# Mutating a nanobody against a helical face of omega-amidase

The binder covers two helical stretches and a bit of adjoining loop on omega-amidase from Pleocyemata. Small and hydrophobic side chains share this surface with polar and charged ones. The binder is a nanobody of 112 residues, and the target sequence may be only one domain of the protein.

Target sequence: MASKLRLALIQMSVGDNKAKNIARAVQLIREAAGGGAQLVALPECFNSPYGTNYFHQYAETIPGESTEALSTVAKKFGLYIVGGSIPERDEDKVYNTCTVWGPQGDMIAKYRKYSLHRATIPNSSHTTLTEYLHSSIYVAVVRS

Starting binder: EVQLVESGGGLVQAGGSLRLSCVASGINISGDYLAWYRQPPGNERDWVATIFDRLTFYADSVKGRFTVSRDNAKNTLYLQMNSLEPEDTATYYCWDDQHSIWGQGTLVTVSS

Here is the predicted structure of the unmutated complex.
């Protein structure tokens, strides 16, 4: 049986208010689900501005506010969600962390791309970059 | 006809409380993505709070003081505002994302 998978790739503006960014992501995921998406992908650092001067301010534990929101909407709509990435705090370190969520709201994968206490992405684009999303699943953009 | 109508605004002293209501008619808001916004005098409309499913989100400036909720039986969205500050003075609007509709607003004035 050949399955067709409806994908949504979310593009969103990210402001300086974390709760507002998360609420916006929830809004866009709901719209994607209404359009028939079965898998939704969020951008890198969807909950916070990108840059080392922001990462410690915006970092959260996993589970935390952002990831609990993703779990909730994945379960509500029976979706797979590739959660882009967020700054994750673990003790005194901050990571750029991707989570993947299944249709029961379970976290089915977690991957730390690198420690964000180093330079910005242009300055930290070296051998520590990660392949957590080997396949490009992004075949459609729901909206910007 | 479809509309959202806010009420419960008024003049209150700093430290006081108000409860805003947003009553929907012509649509059912159960399960909708609902939000409160506010427009301070001479400023743009700012996001205040969102409710969707069991999720609630609050602007940093109101977190811990404001609570968003809904009563599906009354088809009504609420905003409980405690520990009000003069900076909370604004016209408050409700928004239903599923139906893309705004209410007409209710004015809250917080005196010092």
């Amino acid at each position: 049986m050949a399955s067709k998978l409806r994908l949504a790739l979310i593009q969103m503006s990210v402001g300086d208010n974390k709760a507002k960014n998360i609420a916006r992501a929830v809004q866009l995921i709901r719209e994607a689900a209404g359009g028939g998406a079965q898998l939704v992908a969020l951008p890198e650092c969807f909950n916070s501005p990108y840059g080392t001067n922001y990462f410690h301010q915006y970092a959260e534990t996993i589970p935390g506010e952002s990831t609990e929101a993703l779990s909730t909407v994945a379960k509500k709509f029976g979706l797979y969600i590739v959660g882009g990435s967020i700054p994750e705090r673990d003790e005194d370190k901050v990571y750029n962390t991707c989570t993947v969520w299944g249709p029961q709201g379970d976290m089915i994968a977690k991957y730390r791309k690198y420690s964000l206490h180093r330079a910005t992405i242009p300055n930290s684009s070296h051998t520590t970059l990660t392949e957590y999303l080997h396949s490009s699943i992004y075949v459609a953009v729901v909206r910007s | 006809e479809v509309q959202l109508v806010e009420s419960g605004g008024g003049l209150v002293q700093a430290g006081g409380s108000l409860r805003l209501s947003c009553v929907a008619s012509g649509i059912n808001i159960s399960g909708d993505y609902l939000a409160w916004y506010r427009q301070p005098p001479g400023n743009e409309r700012d996001w205040v709070a969102t409710i969707f499913d069991r999720l609630t989100f609050y602007a940093d400036s109101v977190k811990g003081r404001f609570t968003v909720s809904r009563d599906n039986a009354k088809n009504t969205l609420y905003l409980q505002m405690n520990s009000l500050e003069p900076e909370d003075t604004a016209t408050y609007y409700c928004w239903d994302d599923q139906h893309s509709i705004w209410g007409q607003g209710t004015l809250v004035t917080v005196s010092s």

All structures and outcomes here are predictions from modelled interfaces, and none is measured. Numbering runs sequentially along each chain rather than following an antibody scheme. Mutations are always in the binder, and target residues are marked as such.

In the starting model, Y33 of CDR1, framework W47, and T50, F52, L55 and F57 of CDR2 lie across the helices. D53 of CDR2 pairs with target K76, and D97 of CDR3 with target R30. Each variant is built from the best design so far and compared with it.

## F57Y and Y58F

F57 packs against target I22, A23, V26 and A69, while its CDR2 neighbor Y58 only grazes target A19. Together, these mutations are predicted to impair binding, so the starting design stays.

Y57 contacts target A19, I22 and A23 but loses V26 and A69, and F58 remains peripheral. The added hydroxyl may shift ring 57 on its hydrophobic patch, though the two mutations are not separated.

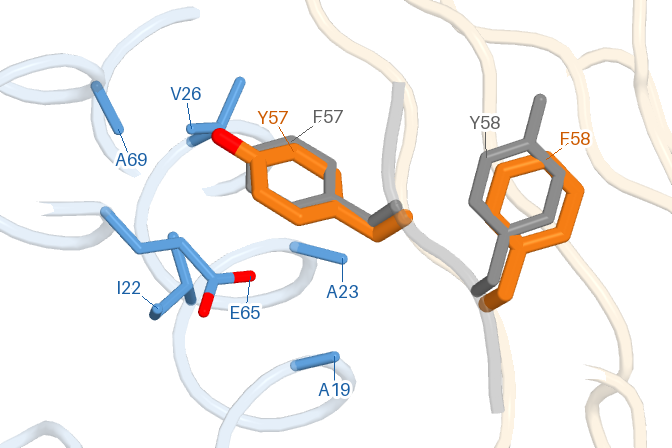
F57Y and Y58F near target A19, I22, A23, V26 and A69, with old side chains in gray, new ones in orange and target residues in blue. Here and below, any dashes link polar atoms that lie close in one sampled model; a bond that most other predictions lack is treated as absent in the text.

## D97N

D97 hydrogen-bonds to target Q27 and forms a salt bridge with target R30, although it also sits near the like charge of target E31. The binder bearing D97N is predicted to stick far worse than the best design so far and is dropped.

No reliable pose emerges. Asparagine keeps roughly the same shape without the charge, which suggests that pairing with target R30 outweighs any repulsion from E31.

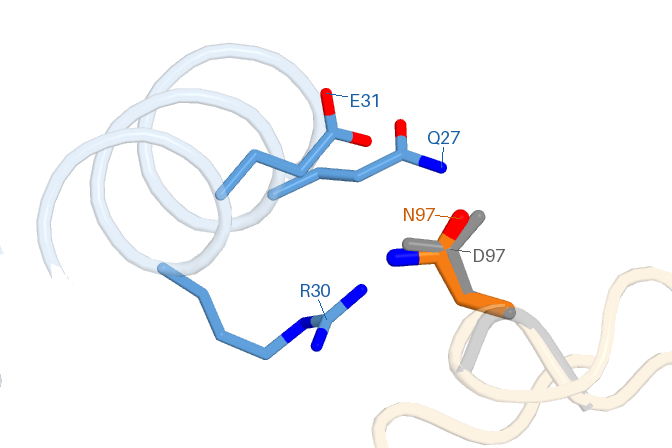
D97N laid onto the earlier design's pose, near target Q27, R30 and E31.

## D53E and R54H

In CDR2, D53 forms a salt bridge with target K76, and R54 hydrogen-bonds to target T72. The double variant is the stronger predicted binder and becomes the best design so far.

E53 keeps the salt bridge and also reaches target T72, where H54 packs without the former hydrogen bond. F57 gains target A19, while F52 loses target R30 and K76, and L55 loses target V26. Glutamate's extra reach may help, as may removing a positive charge near target K76, but neither mutation can be credited alone.

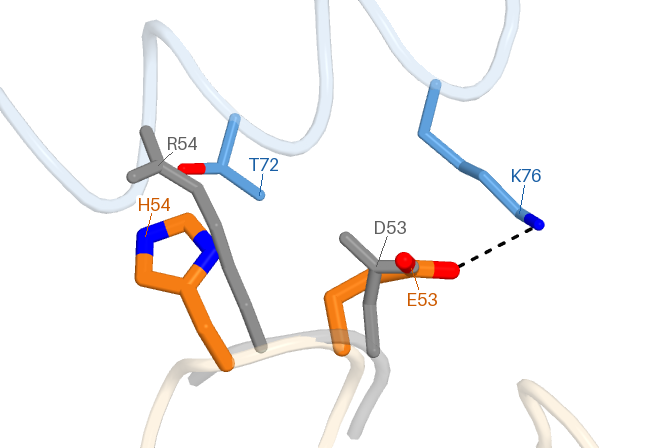
D53E and R54H beside target T72 and K76.

## F52Q and F57L

F52 now rests on target V26, V73 and F77, and F57 on target A19, I22 and A23. In the prediction, this pair of mutations severely impairs binding, and it is discarded.

The model cannot place the binder with confidence. Both rings are gone from hydrophobic surfaces, which a polar glutamine and a smaller leucine probably cover poorly.

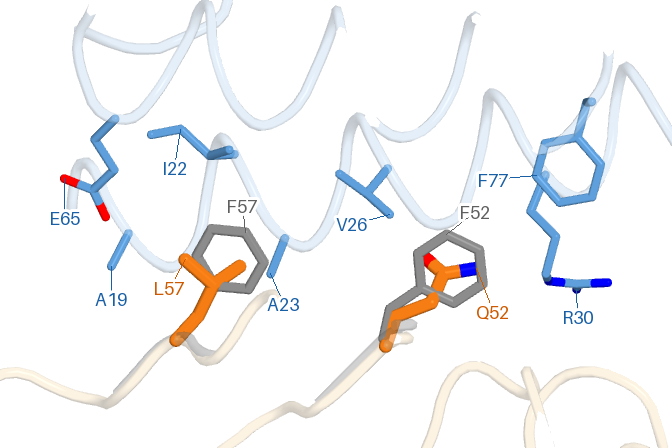
F52Q and F57L laid onto the earlier design's pose, near target A19, I22, A23, V26 and F77.

## F52H and F57S

The same phenylalanines change, 52 on target V26, V73 and F77, and 57 on target A19, I22 and A23. This binder is expected to stick far worse than the best design so far, which stays unchanged.

Again the pose is uncertain. Histidine is a more polar ring and serine offers little nonpolar surface, so lost hydrophobic packing is a plausible cause at either position.

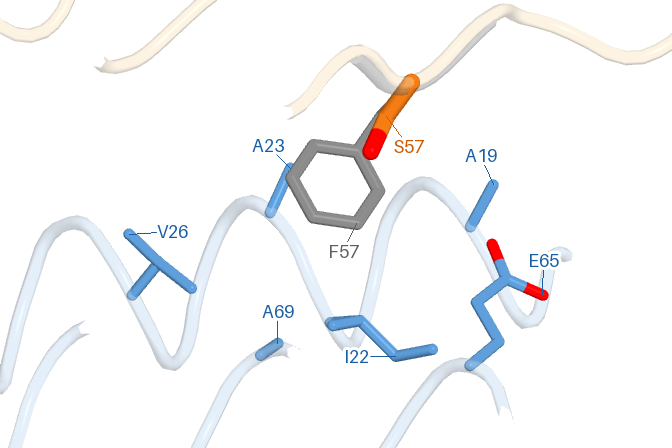
F57S laid onto the earlier design's pose, near target A19, I22, A23 and V26.

## F57I

This time only F57 changes, over target A19, I22 and A23. The variant is a much weaker predicted binder and is set aside.

I57 touches the same residues, and small shifts elsewhere include T50 losing target A23 and H54 gaining a hydrogen bond to target T72. These contacts do not explain so large a drop. A flat ring may fit the helix surface in a way that a branched chain cannot.

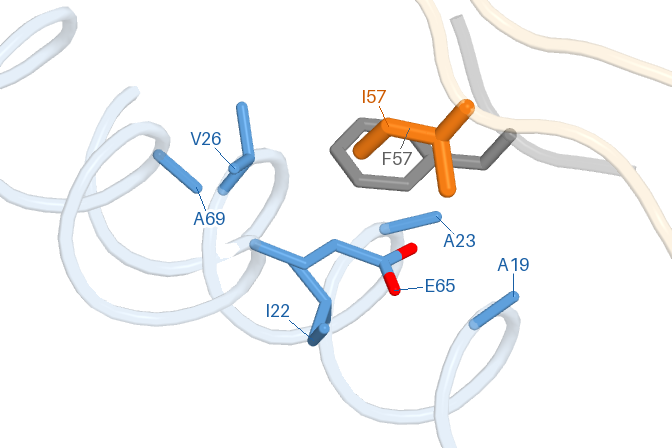
F57I against target A19, I22, A23 and V26.

## Y33E

Y33 hydrogen-bonds to the backbone of target A23 and packs on target A23, V26 and Q27. Introducing Y33E is predicted to impair binding greatly, so tyrosine stays.

The variant has no dependable pose. Glutamate likely fails to replace the ring's packing and brings a charge onto a largely uncharged spot.

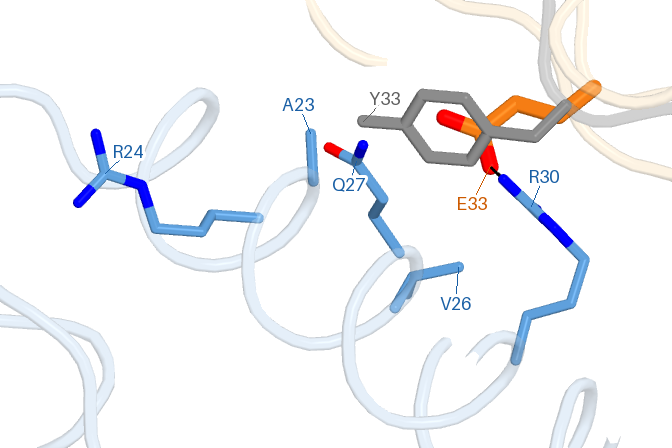
Y33E near target A23, V26, Q27 and R30.

## D97A

D97 still holds target Q27 by a hydrogen bond and target R30 by a salt bridge. With D97A, the binder is modelled as sticking far worse than the best design so far, and the mutation is not kept.

A97 hardly reaches either partner. H54 also loses target T72, F57 loses target A19, and Q98 loses target R30. Alongside D97N, this points to the carboxylate as an anchor for the interface.

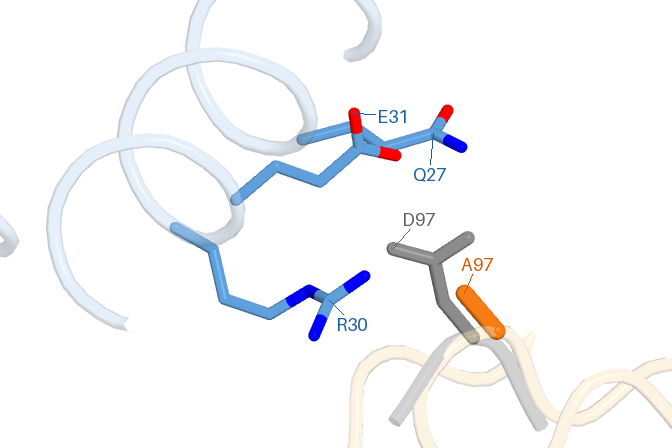
D97A facing target Q27, R30 and E31.

## S100K

S100, in CDR3, makes no consistent contact with the target. The S100K variant is the stronger predicted binder and is carried forward with E53 and H54.

K100 forms a salt bridge with target E31. Q98 trades packing on target R30 for a hydrogen bond to it, and F52 regains contact with that arginine. The long lysine probably helps by reaching an acid that serine leaves unused, and it may also ease the repulsion between that acid and binder D97.

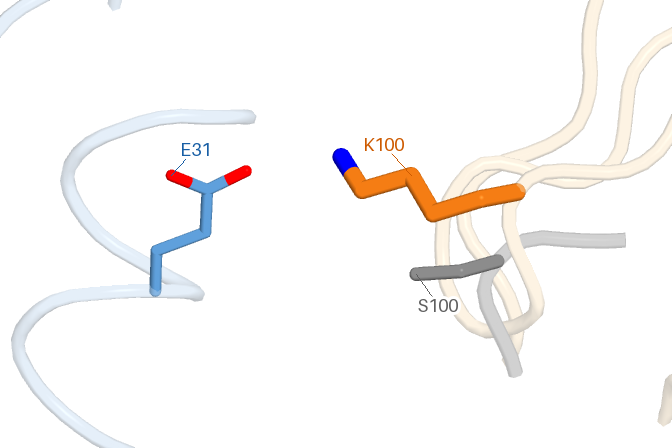
S100K beside target E31.

## F57V and D97Q

In the current model, F57 covers target I22, A23 and V26, and D97 engages target Q27 and R30. These mutations are predicted to impair binding sharply, and neither is kept.

No convincing pose is found. Valine removes the ring and glutamine removes the charge, so earlier single mutations suggest that either could be responsible.

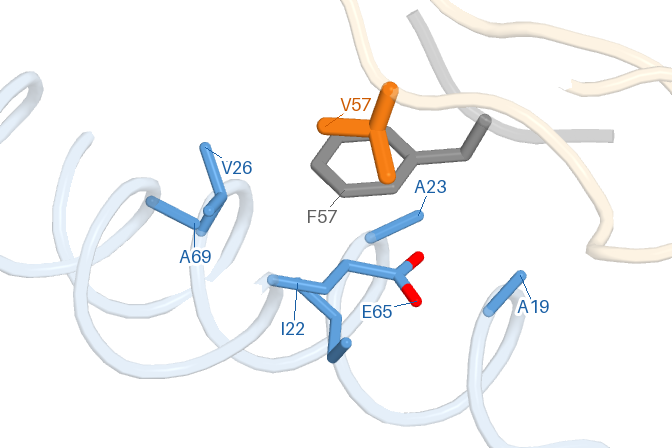
F57V near target I22, A23 and V26.

## F57D

The mutation again falls on the ring covering target I22, A23 and V26. The binder bearing F57D is expected to stick far worse than the best design so far and is dropped.

Its placement is unresolved. A short, charged side chain would leave this hydrophobic patch poorly covered and would be costly to bury against it.

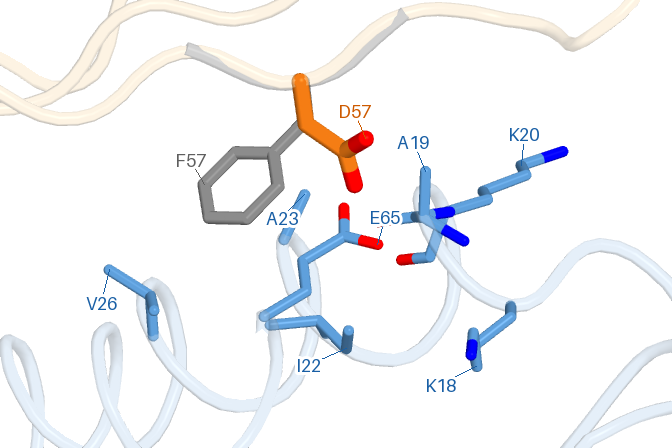
F57D laid onto the earlier design's pose, near target A19, I22, A23 and V26.

## F57I and D97H

F57 lies on target I22, A23 and V26, while D97 bonds to target Q27 and R30. The double variant is by far the weaker predicted binder and goes no further.

The model settles on no pose. F57I is already unfavorable alone in an earlier background, and histidine presumably adds to the cost because it offers target R30 no negative charge.

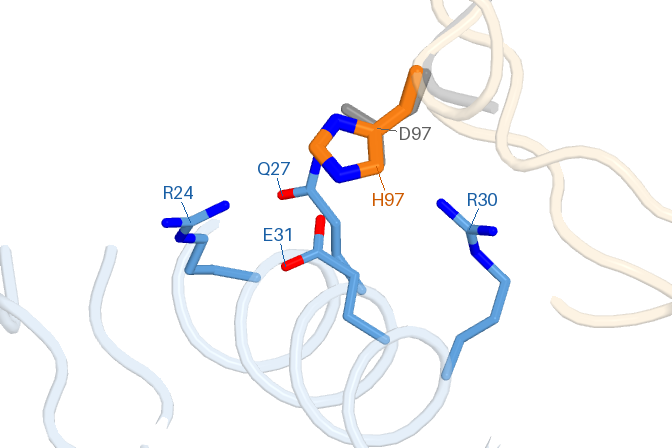
D97H laid onto the earlier design's pose, near target Q27, R30 and E31.

## Y33H and A59R

Y33 bonds to the backbone of target A23 and now packs on target A23, V26, Q27 and R30. A59, in CDR2, just brushes target N17. The pair greatly impairs predicted binding and is discarded.

H33 keeps target V26, Q27 and R30 but loses A23 and its hydrogen bond, and Q98 loses its hydrogen bond to target R30. R59 still makes little contact. Histidine's shorter reach is the likelier cause, although R59 cannot be excluded.

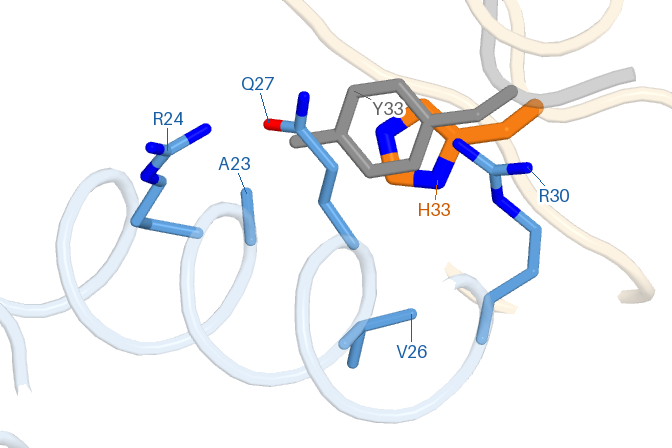
Y33H near target A23, V26, Q27 and R30.

## F52I and E53G

F52 contacts target V26, R30, V73 and F77, and E53 pairs with target K76. This binder is predicted to stick far worse than the best design so far, which remains in place.

I52 lies on target A23, V26, Q27 and R30, and G53 cannot make the salt bridge. Y33 loses its hydrogen bond to target A23, and L55 leaves target A69. New contacts appear, including a salt bridge from D97 to target R24. The binder seems to have shifted, perhaps because its hold on target K76 is gone.

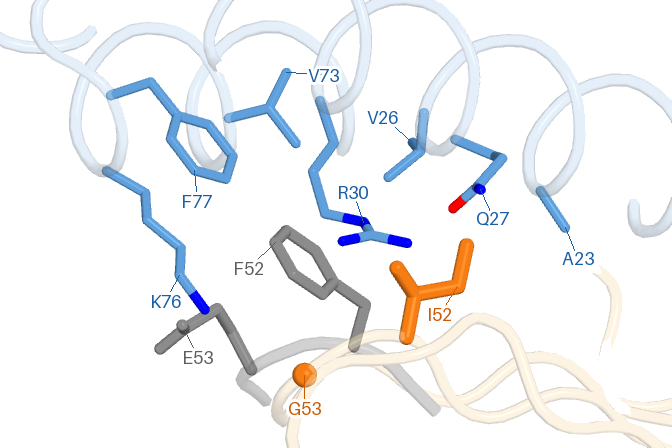
F52I and E53G near target A23, V26, Q27, R30 and K76.

## F52L and E53Y

The same positions change, with F52 on target V26, R30, V73 and F77, and E53 on target K76. The variant is a much weaker predicted binder and is not kept.

L52 retains target V26 and R30. Y53 hydrogen-bonds to target R30 and packs on target K76 and F77, with no salt bridge. Target R30 now pairs with binder D32 instead of D97, and Y33 again loses its backbone hydrogen bond. The new contacts apparently do not repay those displaced.

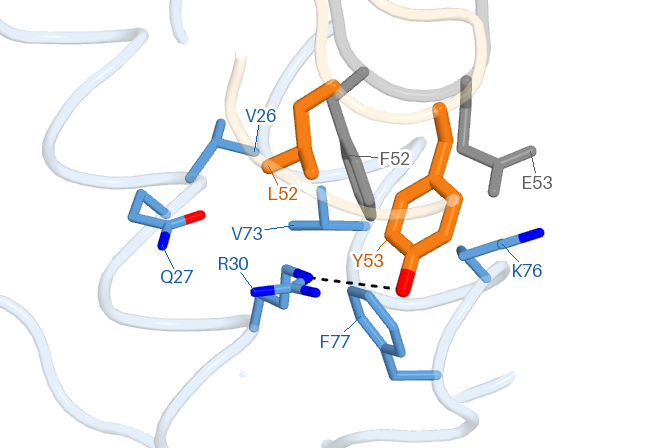
F52L and E53Y near target V26, R30, K76 and F77.

## Y33R and F52R

Y33 and F52 both touch target V26 and R30, with Y33 also on target A23 and Q27, and F52 on target V73 and F77. The arginines are predicted to impair binding severely and are dropped.

There is no trustworthy pose. Placing positive charges on hydrophobic surface next to target R30 probably both spoils packing and adds repulsion.

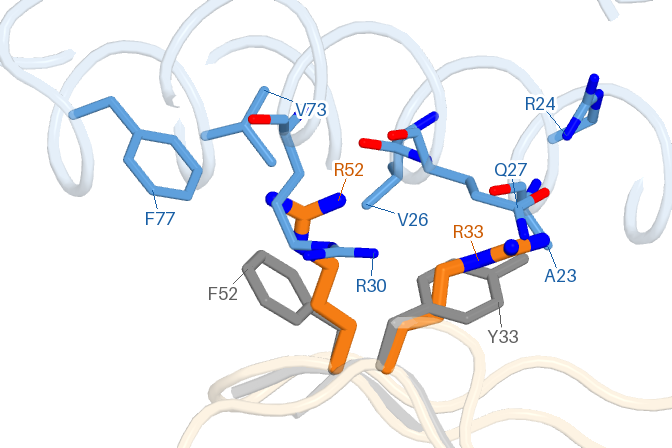
Y33R and F52R laid onto the earlier design's pose, near target A23, V26, R30, V73 and F77.

## L55Y

L55, in CDR2, packs against target A69 and T72. The binder bearing L55Y is expected to stick far worse than the best design so far, so leucine stays.

The complex is not confidently modelled. Tyrosine may be too bulky for this close contact with the helix, though it is the only replacement tried here.

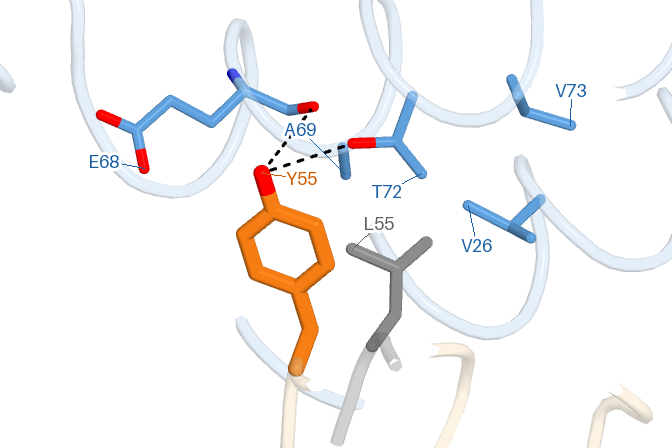
L55Y near target E68, A69 and T72.

## F52L and Q98N

F52 rests on target V26, R30, V73 and F77, and Q98, in CDR3, hydrogen-bonds to target R30. This variant is the stronger predicted binder, and both mutations are kept.

L52 packs on target K76 in place of the ring's former partners. N98 keeps the hydrogen bond to target R30 and also packs against it. The shorter amide may fit more snugly, but neither mutation is tested alone. Leucine is evidently tolerated at 52 here, which suggests that E53Y contributes to the earlier loss with F52L.

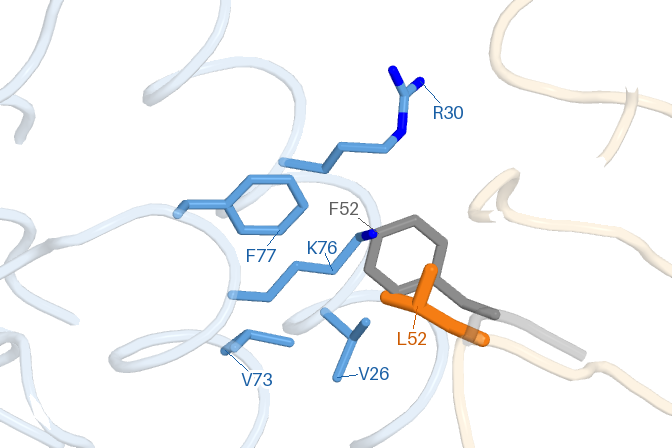
F52L near target V26, R30, V73, K76 and F77.

## The best design

The best design overall carries F52L, D53E, R54H, Q98N and S100K. It is predicted to bind far better than the starting nanobody, with a confidently modelled interface.

Final sequence: EVQLVESGGGLVQAGGSLRLSCVASGINISGDYLAWYRQPPGNERDWVATILEHLTFYADSVKGRFTVSRDNAKNTLYLQMNSLEPEDTATYYCWDDNHKIWGQGTLVTVSS

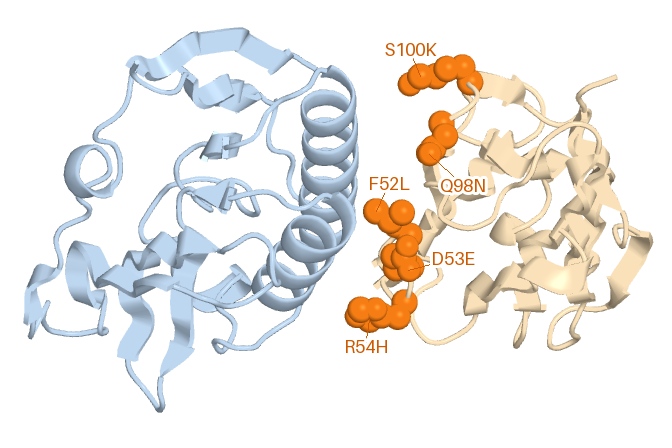
The final complex, with the target in pale blue, the binder in pale orange and side chains that differ from the start as orange spheres.

## What this target wants from a binder

The predictions favor aromatic cover on the first helix. Binder F57 lies over target A19, I22 and A23, and every variant that replaces it fares worse. Y33 combines packing on target V26 and Q27 with a hydrogen bond to the backbone of target A23. W47 and T50 add packing but are never varied.

Around this core, the predictions favor matched charges: aspartate at 97 for target R30, lysine at 100 for target E31, and an acid at 53 for target K76. N98 gives target R30 a further polar partner. On the second helix, L55 packs on target A69 and T72, and H54 hydrogen-bonds to target E68 and T72. Position 52 accommodates phenylalanine or, alongside E53 and N98, leucine.

The models argue against removing the charge at 97, putting smaller or charged side chains at 33 or 57, and enlarging 55 to tyrosine. They also disfavor losing the acid at 53 or placing polar residues at 52, though that evidence comes only from paired mutations.